Student: A glutamine on one helix of our target, an ArsR family transcriptional regulator from Verrucomicrobiota, has the CDR1 loop of a nanobody gathered around it.

The target sequence is: MRRAESSENLTEQDLVHVYECFCDLSRLRILNLLMASPLCVCHLEQIIGPPQAKISRHLAYLKSHRMVTTQRYQNWSIYRIEARHSDLMQMQLKCLQDCTNELKVFKSDLALLKGMKADVGWIAKFVDGKPFKVPAKGGCS

The starting nanobody is: QVQLVESGGGLVQPGRSLRLSCAASGYIISIFFMAWYRQAPGKQRELVASIMTDGTTDYADSVKGRFTISRDNGKNTVYLQMNSLKPEDTAVYYCNVNGNDYWGQGTQVTVSS

In silico complex, binder last:
Amino acid sequence: MRRAESSENLTEQDLVHVYECFCDLSRLRILNLLMASPLCVCHLEQIIGPPQAKISRHLAYLKSHRMVTTQRYQNWSIYRIEARHSDLMQMQLKCLQDCTNELKVFKSDLALLKGMKADVGWIAKFVDGKPFKVPAKGGCS
Amino acid sequence: QVQLVESGGGLVQPGRSLRLSCAASGYIISIFFMAWYRQAPGKQRELVASIMTDGTTDYADSVKGRFTISRDNGKNTVYLQMNSLKPEDTAVYYCNVNGNDYWGQGTQVTVSS
């Protein structure tokens, strides 16, 4: 069982990497949605639009920069915002969240997510690496 | 530097209420999905309640109508108001940030006559 550790001290280069992650509208939309709820690729594709391959490429980029983490369960690849960011990095995500509250495409994204509660609510409900309830339909990767 | 401290548990009679608190130092909780879980002896940990960043809540069927999750972003604290407690609510209660694999010590809730 892991205990949480304090975040590493932020370097100037770490801040540059955060802004590089932010310099794409699709990645901003992905981050905004993942701050609201953990999601699979297919949920992100439903909200943001095709193709799924582009969504997967952006998620891989965000993962390589430690902005998100992934958990595989059966046919599901679940993405989450990395929770162990330094205070400064969390401030950047908070700033993003505040800005997106004012902009039309992000408000539309969150409205679509809210309408998908029955399809995605189970994803946030993991217990010891297993979902609390799994939908009857097949996986989403 | 990150720390989850659950408090507010205790021994109570059935039908009574408790309010649990989770102080989440080292997190800006407004950017994270937050949840309460519980674990009874010999059982698996189960989700009790969750709250999204926009305030949308969800509950396990066994606690709907009795428990209320809330957050105070200014105090960086998450709460669980537990009304009409039943013996089957007896467990250690844990808060959680964003479904990650970090857990505090929890707070014991015991409901018995």
């Amino acid at each position: 069982m892991r205990r949480a550790e304090s975040s590493e001290n932020l370097t100037e280069q770490d801040l540059v990497h955060v802004y590089e992650c932010f310099c794409d509208l699709s990645r901003l939309r992905i981050l905004n949605l993942l701050m609201a709820s953990p999601l699979c690729v297919c949920h992100l594709e439903q909200i943001i639009g095709p193709p799924q391959a582009k969504i997967s490429r952006h998620l891989a980029y965000l993962k390589s920069h430690r902005m998100v983490t992934t958990q595989r369960y059966q046919n599901w690849s679940i993405y989450r915002i990395e929770a162990r960011h330094s205070d400064l990095m969390q401030m950047q995500l908070k700033c993003l969240q505040d800005c997106t509250n004012e902009l039309k495409v992000f408000k539309s994204d969150l409205a679509l997510l809210k309408g998908m509660k029955a399809d995605v609510g189970w994803i946030a409900k993991f217990v010891d690496g297993k979902p609390f309830k799994v939908p009857a339909k097949g996986g989403c990767s | 530097q990150v720390q989850l401290v659950e408090s507010g548990g205790g021994l109570v009679q059935p039908g009574r209420s408790l309010r649990l608190s989770c102080a989440a130092s080292g997190y800006i909780i407004s950017i994270f999905f937050m949840a309460w879980y519980r674990q009874a002896p010999g059982k698996q940990r189960e989700l009790v309640a969750s709250i999204m960043t926009d305030g949308t809540t969800d509950y396990a069927d066994s606690v709907k109508g009795r428990f209320t999750i809330s957050r105070d972003n200014g105090k960086n604290t998450v709460y669980l108001q537990m009304n009409s407690l039943k013996p089957e609510d007896t467990a250690v209660y844990y808060c959680n940030v964003n479904g990650n694999d970090y857990w505090g010590q929890g707070t014991q809730v015991t409901v018995s006559s």

Which glutamine is it?

Tutor: Target Q90, numbering sequentially along each chain, with no antibody scheme. It hydrogen-bonds to the backbone of binder G26 and I28. All structures and outcomes here come from comparing computed predictions of the interface, and none is measured.

Student: What does the first trial, I31M in CDR1, do?

Tutor: The predicted effect is negative. Binder I31 nestles against target M35, Q90, L93 and K94, while methionine keeps only L93 and K94, and binder S30 loses its backbone hydrogen bond to target Q97. A flexible, unbranched chain probably fills this space less snugly.

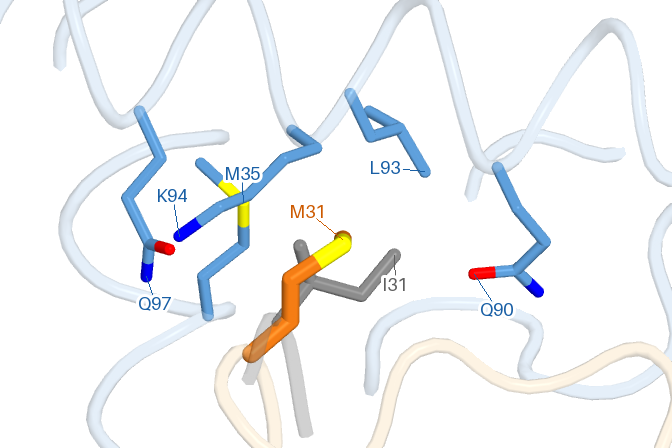
I31M near target M35, Q90, L93 and K94, with the old side chain gray, the new one orange and target residues blue. In every panel, a dashed line is a polar contact in that particular model; the discussion ignores those that don't recur across predictions.

Student: And an aromatic ring there, I31Y?

Tutor: That design is far less likely to bind, by the model. No reliable pose emerges, so its contacts are unknown, though tyrosine may be too bulky for isoleucine's niche. The start remains the running best.

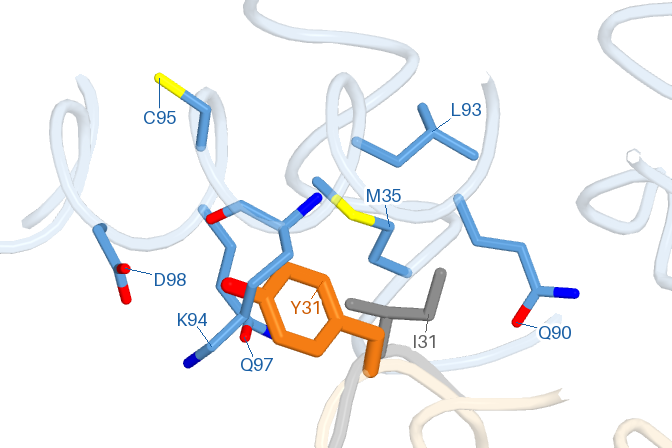
I31Y laid onto the earlier design's pose, beside target M35, Q90, L93 and K94.

Student: How about G99L in CDR3?

Tutor: It has a large positive predicted effect and enters the running best. Glycine only grazes target R80, whereas leucine reaches target P38, I123 and A124. Covering that nonpolar patch seems to outweigh the loss of salt bridges to target K125 and D128.

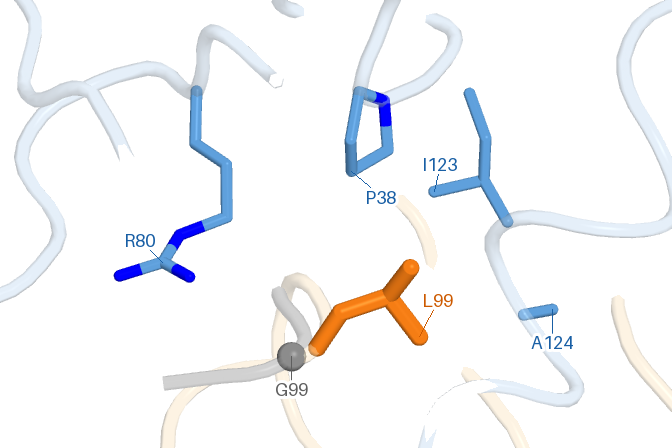
G99L with target P38, R80, I123 and A124.

Student: With L99 in place, what comes of F32Y in CDR1?

Tutor: The prediction hardly moves, so F32 stays. Either ring lies against target A83 and Q90. Tyrosine adds a hydrogen bond to Q90 but leaves target I81, and binder D101 loses a salt bridge to target R84. Gains and losses may cancel.

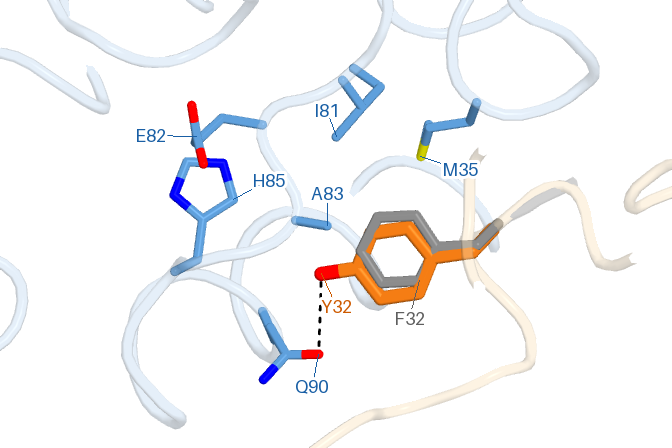
F32Y among target I81, A83 and Q90.

Student: What about T53W in CDR2?

Tutor: By the model, binding becomes much less likely. Tryptophan keeps threonine's contact with target A36 and adds target Q97, N101 and L110. However, binder I31 parts from target M35, and binder S30 loses its hydrogen bond to Q97. The big ring may win its contacts by unsettling CDR1.

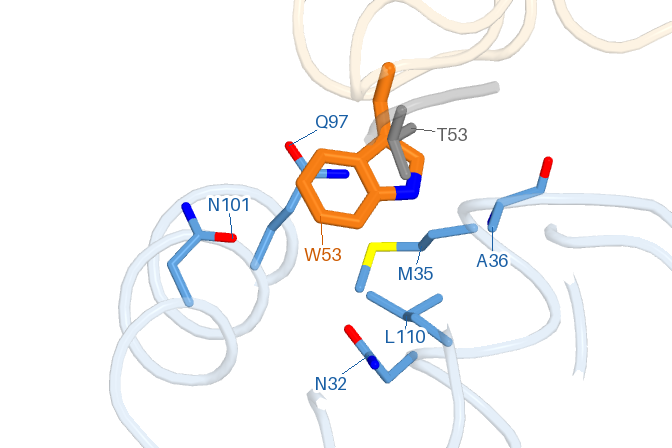
T53W beside target M35, A36, Q97, N101 and L110.

Student: And next door, D54I?

Tutor: This design is more likely to bind, by the model, and becomes the running best. Aspartate scarcely meets target K114, while isoleucine rests against both L110 and K114, plausibly because it suits their hydrocarbon portions. Binder T53 also gains a hydrogen bond with target A36, backbone to backbone.

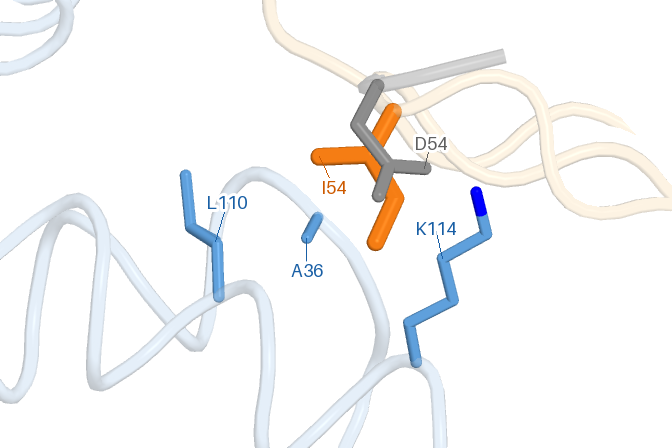
D54I with target A36, L110 and K114.

Student: Carrying L99 and I54, how does I28Q in CDR1 fare?

Tutor: Its predicted effect is neutral, and it is not kept. The side chain trades target M91 for K94 and stays against Q90. The hydrogen bond to Q90 survives, as it uses the binder's backbone.

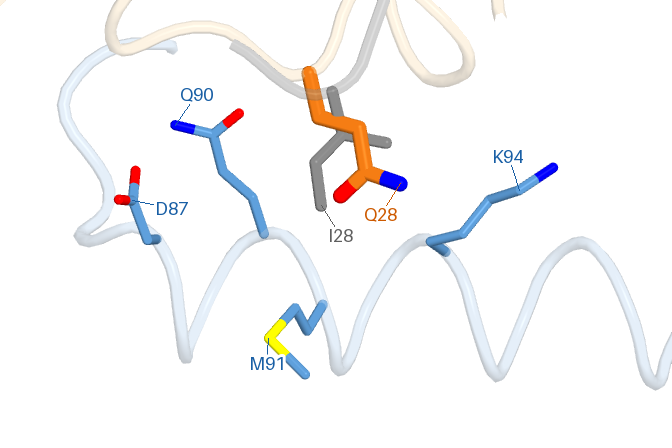
I28Q near target Q90, M91 and K94.

Student: What happens with L99E?

Tutor: The predicted effect is strongly negative. Glutamate holds on to target A124 but loses P38 and I123. In the binder's framework, Y37 also loses its hydrogen bond to the backbone of target A124, and W103 comes away from target V127. A charged group is probably costly to bury on this nonpolar patch.

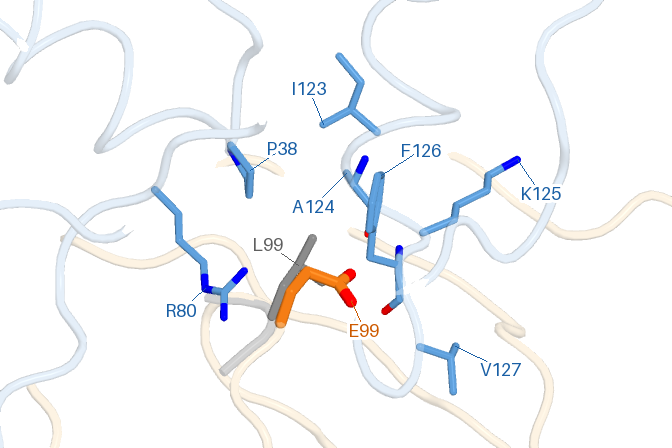
L99E with target P38, I123, A124 and V127.

Student: What does I54T do?

Tutor: It leaves binding about as likely, by the model, so I54 stays. Threonine retains target L110, although the K114 contact and the backbone bond between binder T53 and target A36 disappear. An uncharged, branched residue that reaches L110 may be enough.

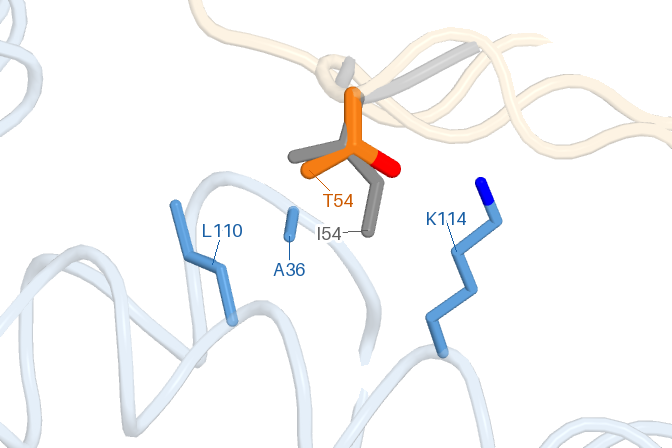
I54T beside target A36, L110 and K114.

Student: And T56P, also in CDR2?

Tutor: No real difference is predicted, and the change is dropped. Contact moves from target K117 to K114. Binder I54 picks up target A36 and L113 as binder M52 lets go of A36, suggesting that the loop can redistribute its contacts.

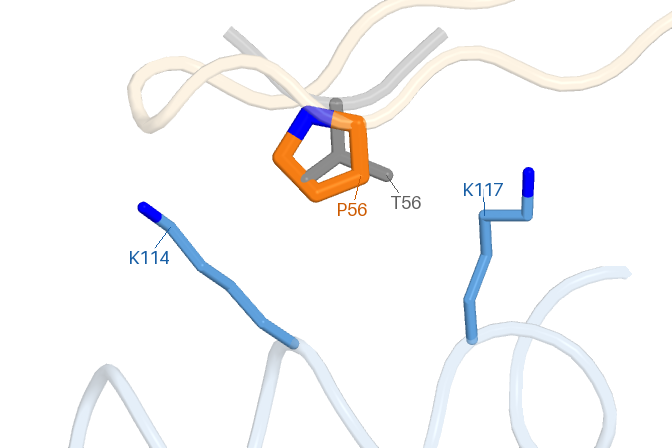
T56P with target K114 and K117.

Student: What about proline in CDR1, with F33P?

Tutor: The model makes that design less likely to bind. Phenylalanine spans target S37, P38 and A124, but proline meets only A36. Binder L99 also loses target I123, so position 33 may help seat it.

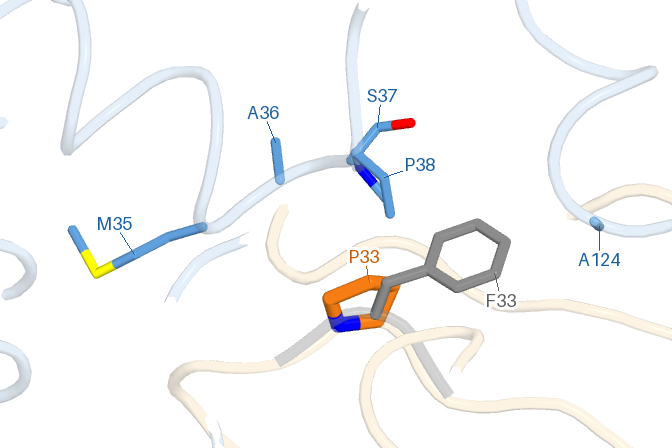
F33P near target A36, S37, P38 and A124.

Student: How does F33L compare with the running best?

Tutor: It comes out level in the prediction, so F33 remains. Leucine keeps target S37 and P38 while giving up A124. Both leucine and proline cost binder T53 its backbone bond to target A36, so covering S37 and P38 better explains the difference between them.

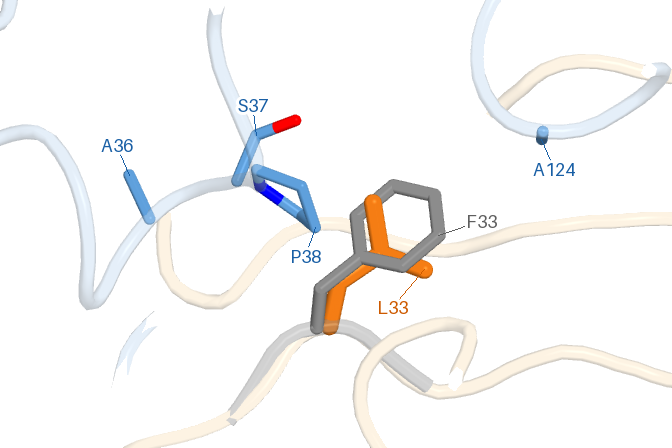
F33L near target A36, S37, P38 and A124.

Student: What if F32Y is tried again, now with I54 present?

Tutor: The predicted effect is again neutral, and F32 is retained. Tyrosine makes the same exchange, giving up target I81 for a hydrogen bond to target Q90. An added hydrogen bond need not help, since its partners must give up bonds to water.

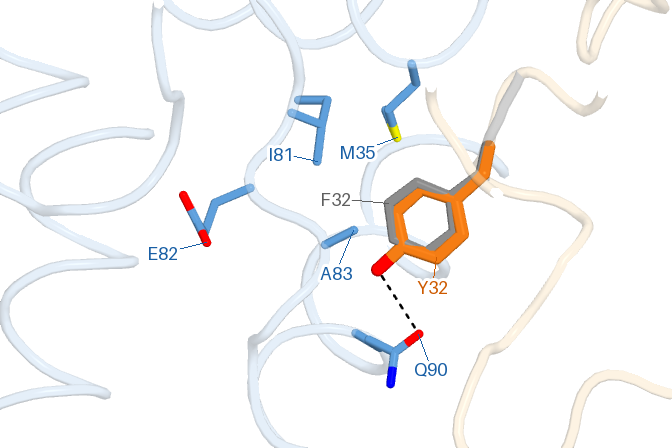
F32Y in the I54 design, with target I81, A83 and Q90.

Student: What comes of I31S?

Tutor: Binding is far less likely, by the model. Serine hydrogen-bonds to target Q97, but the packing against M35, Q90, L93 and K94 is gone and the nanobody shifts. Taken with methionine and tyrosine, this suggests that the spot needs both nonpolar character and a particular shape.

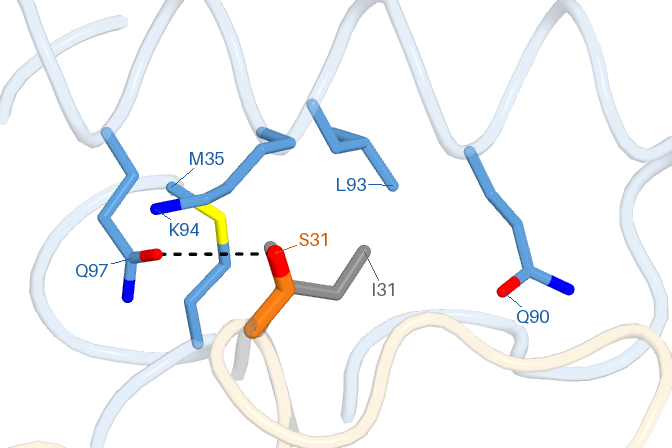
I31S among target M35, Q90, L93, K94 and Q97.

Student: And M52V in CDR2?

Tutor: That change has a large negative predicted effect. Methionine lies along target A36, S37 and L113, whereas valine merely brushes A36. Binder F33 loses target S37 too. Valine is also nonpolar, so the likely problem is its shorter reach.

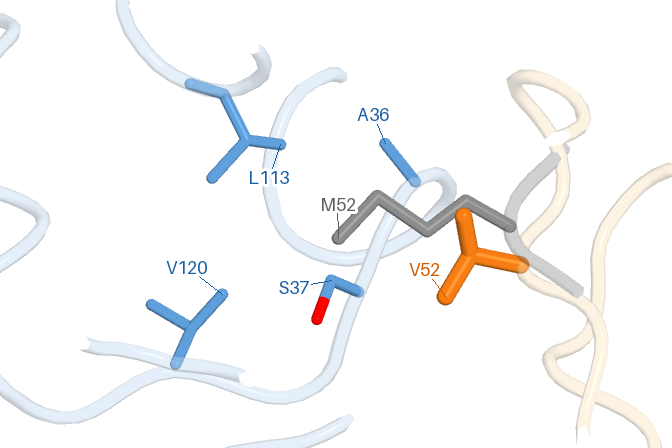
M52V with target A36, S37, L113 and V120.

Student: What does I28F do?

Tutor: By the model, it makes little difference, and I28 stays. Phenylalanine preserves the contacts with target Q90 and M91, including the backbone hydrogen bond, while binder I54 slips off target K114. The extra bulk appears to add nothing.

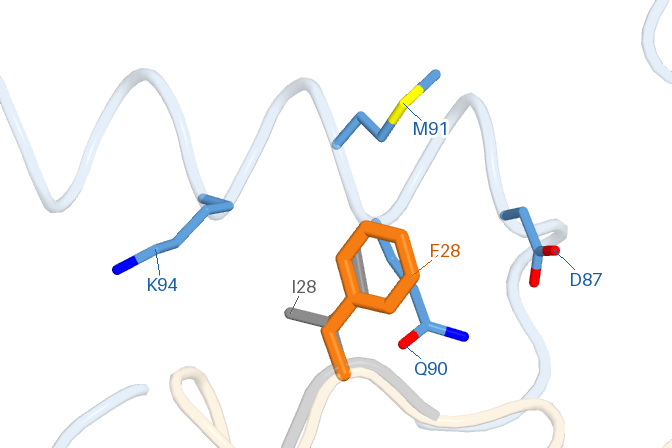
I28F beside target D87, Q90, M91 and K94.

Student: Which design is best overall?

Tutor: The one carrying G99L and D54I. By the model, it is far more likely to bind than the start, and its interface is predicted with confidence.

Its sequence is: QVQLVESGGGLVQPGRSLRLSCAASGYIISIFFMAWYRQAPGKQRELVASIMTIGTTDYADSVKGRFTISRDNGKNTVYLQMNSLKPEDTAVYYCNVNLNDYWGQGTQVTVSS

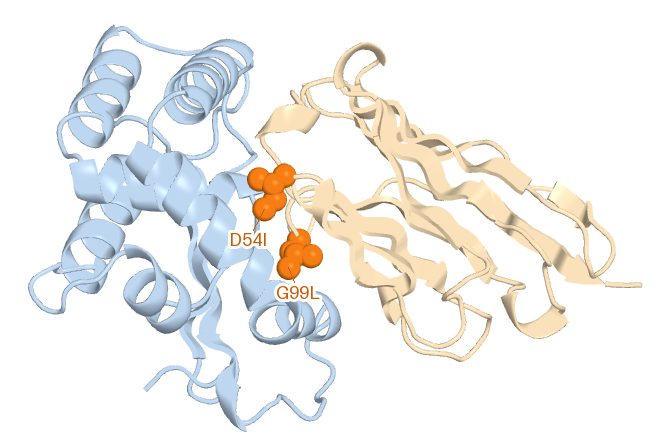
The whole final complex, with the target pale blue, the binder pale orange and the side chains from G99L and D54I as orange spheres.

Student: So what does this target want from a binder?

Tutor: The predictions favor well-fitted nonpolar side chains across the CDR loops. In CDR1, that means isoleucine at binder position 31, against target M35, Q90, L93 and K94, and phenylalanine or leucine at 33, over target S37 and P38. In CDR2, they favor methionine's reach at 52 and an uncharged residue, isoleucine or threonine, at 54 beside target L110. In CDR3, they favor leucine at 99, covering target P38, I123 and A124.

Binder positions 28, 32 and 56 tolerate the changes tried, without predicted gain. The predictions argue against a longer, bulkier or small polar residue at binder position 31, proline at 33, a short side chain at 52, tryptophan at 53, and glycine or a negative charge at 99.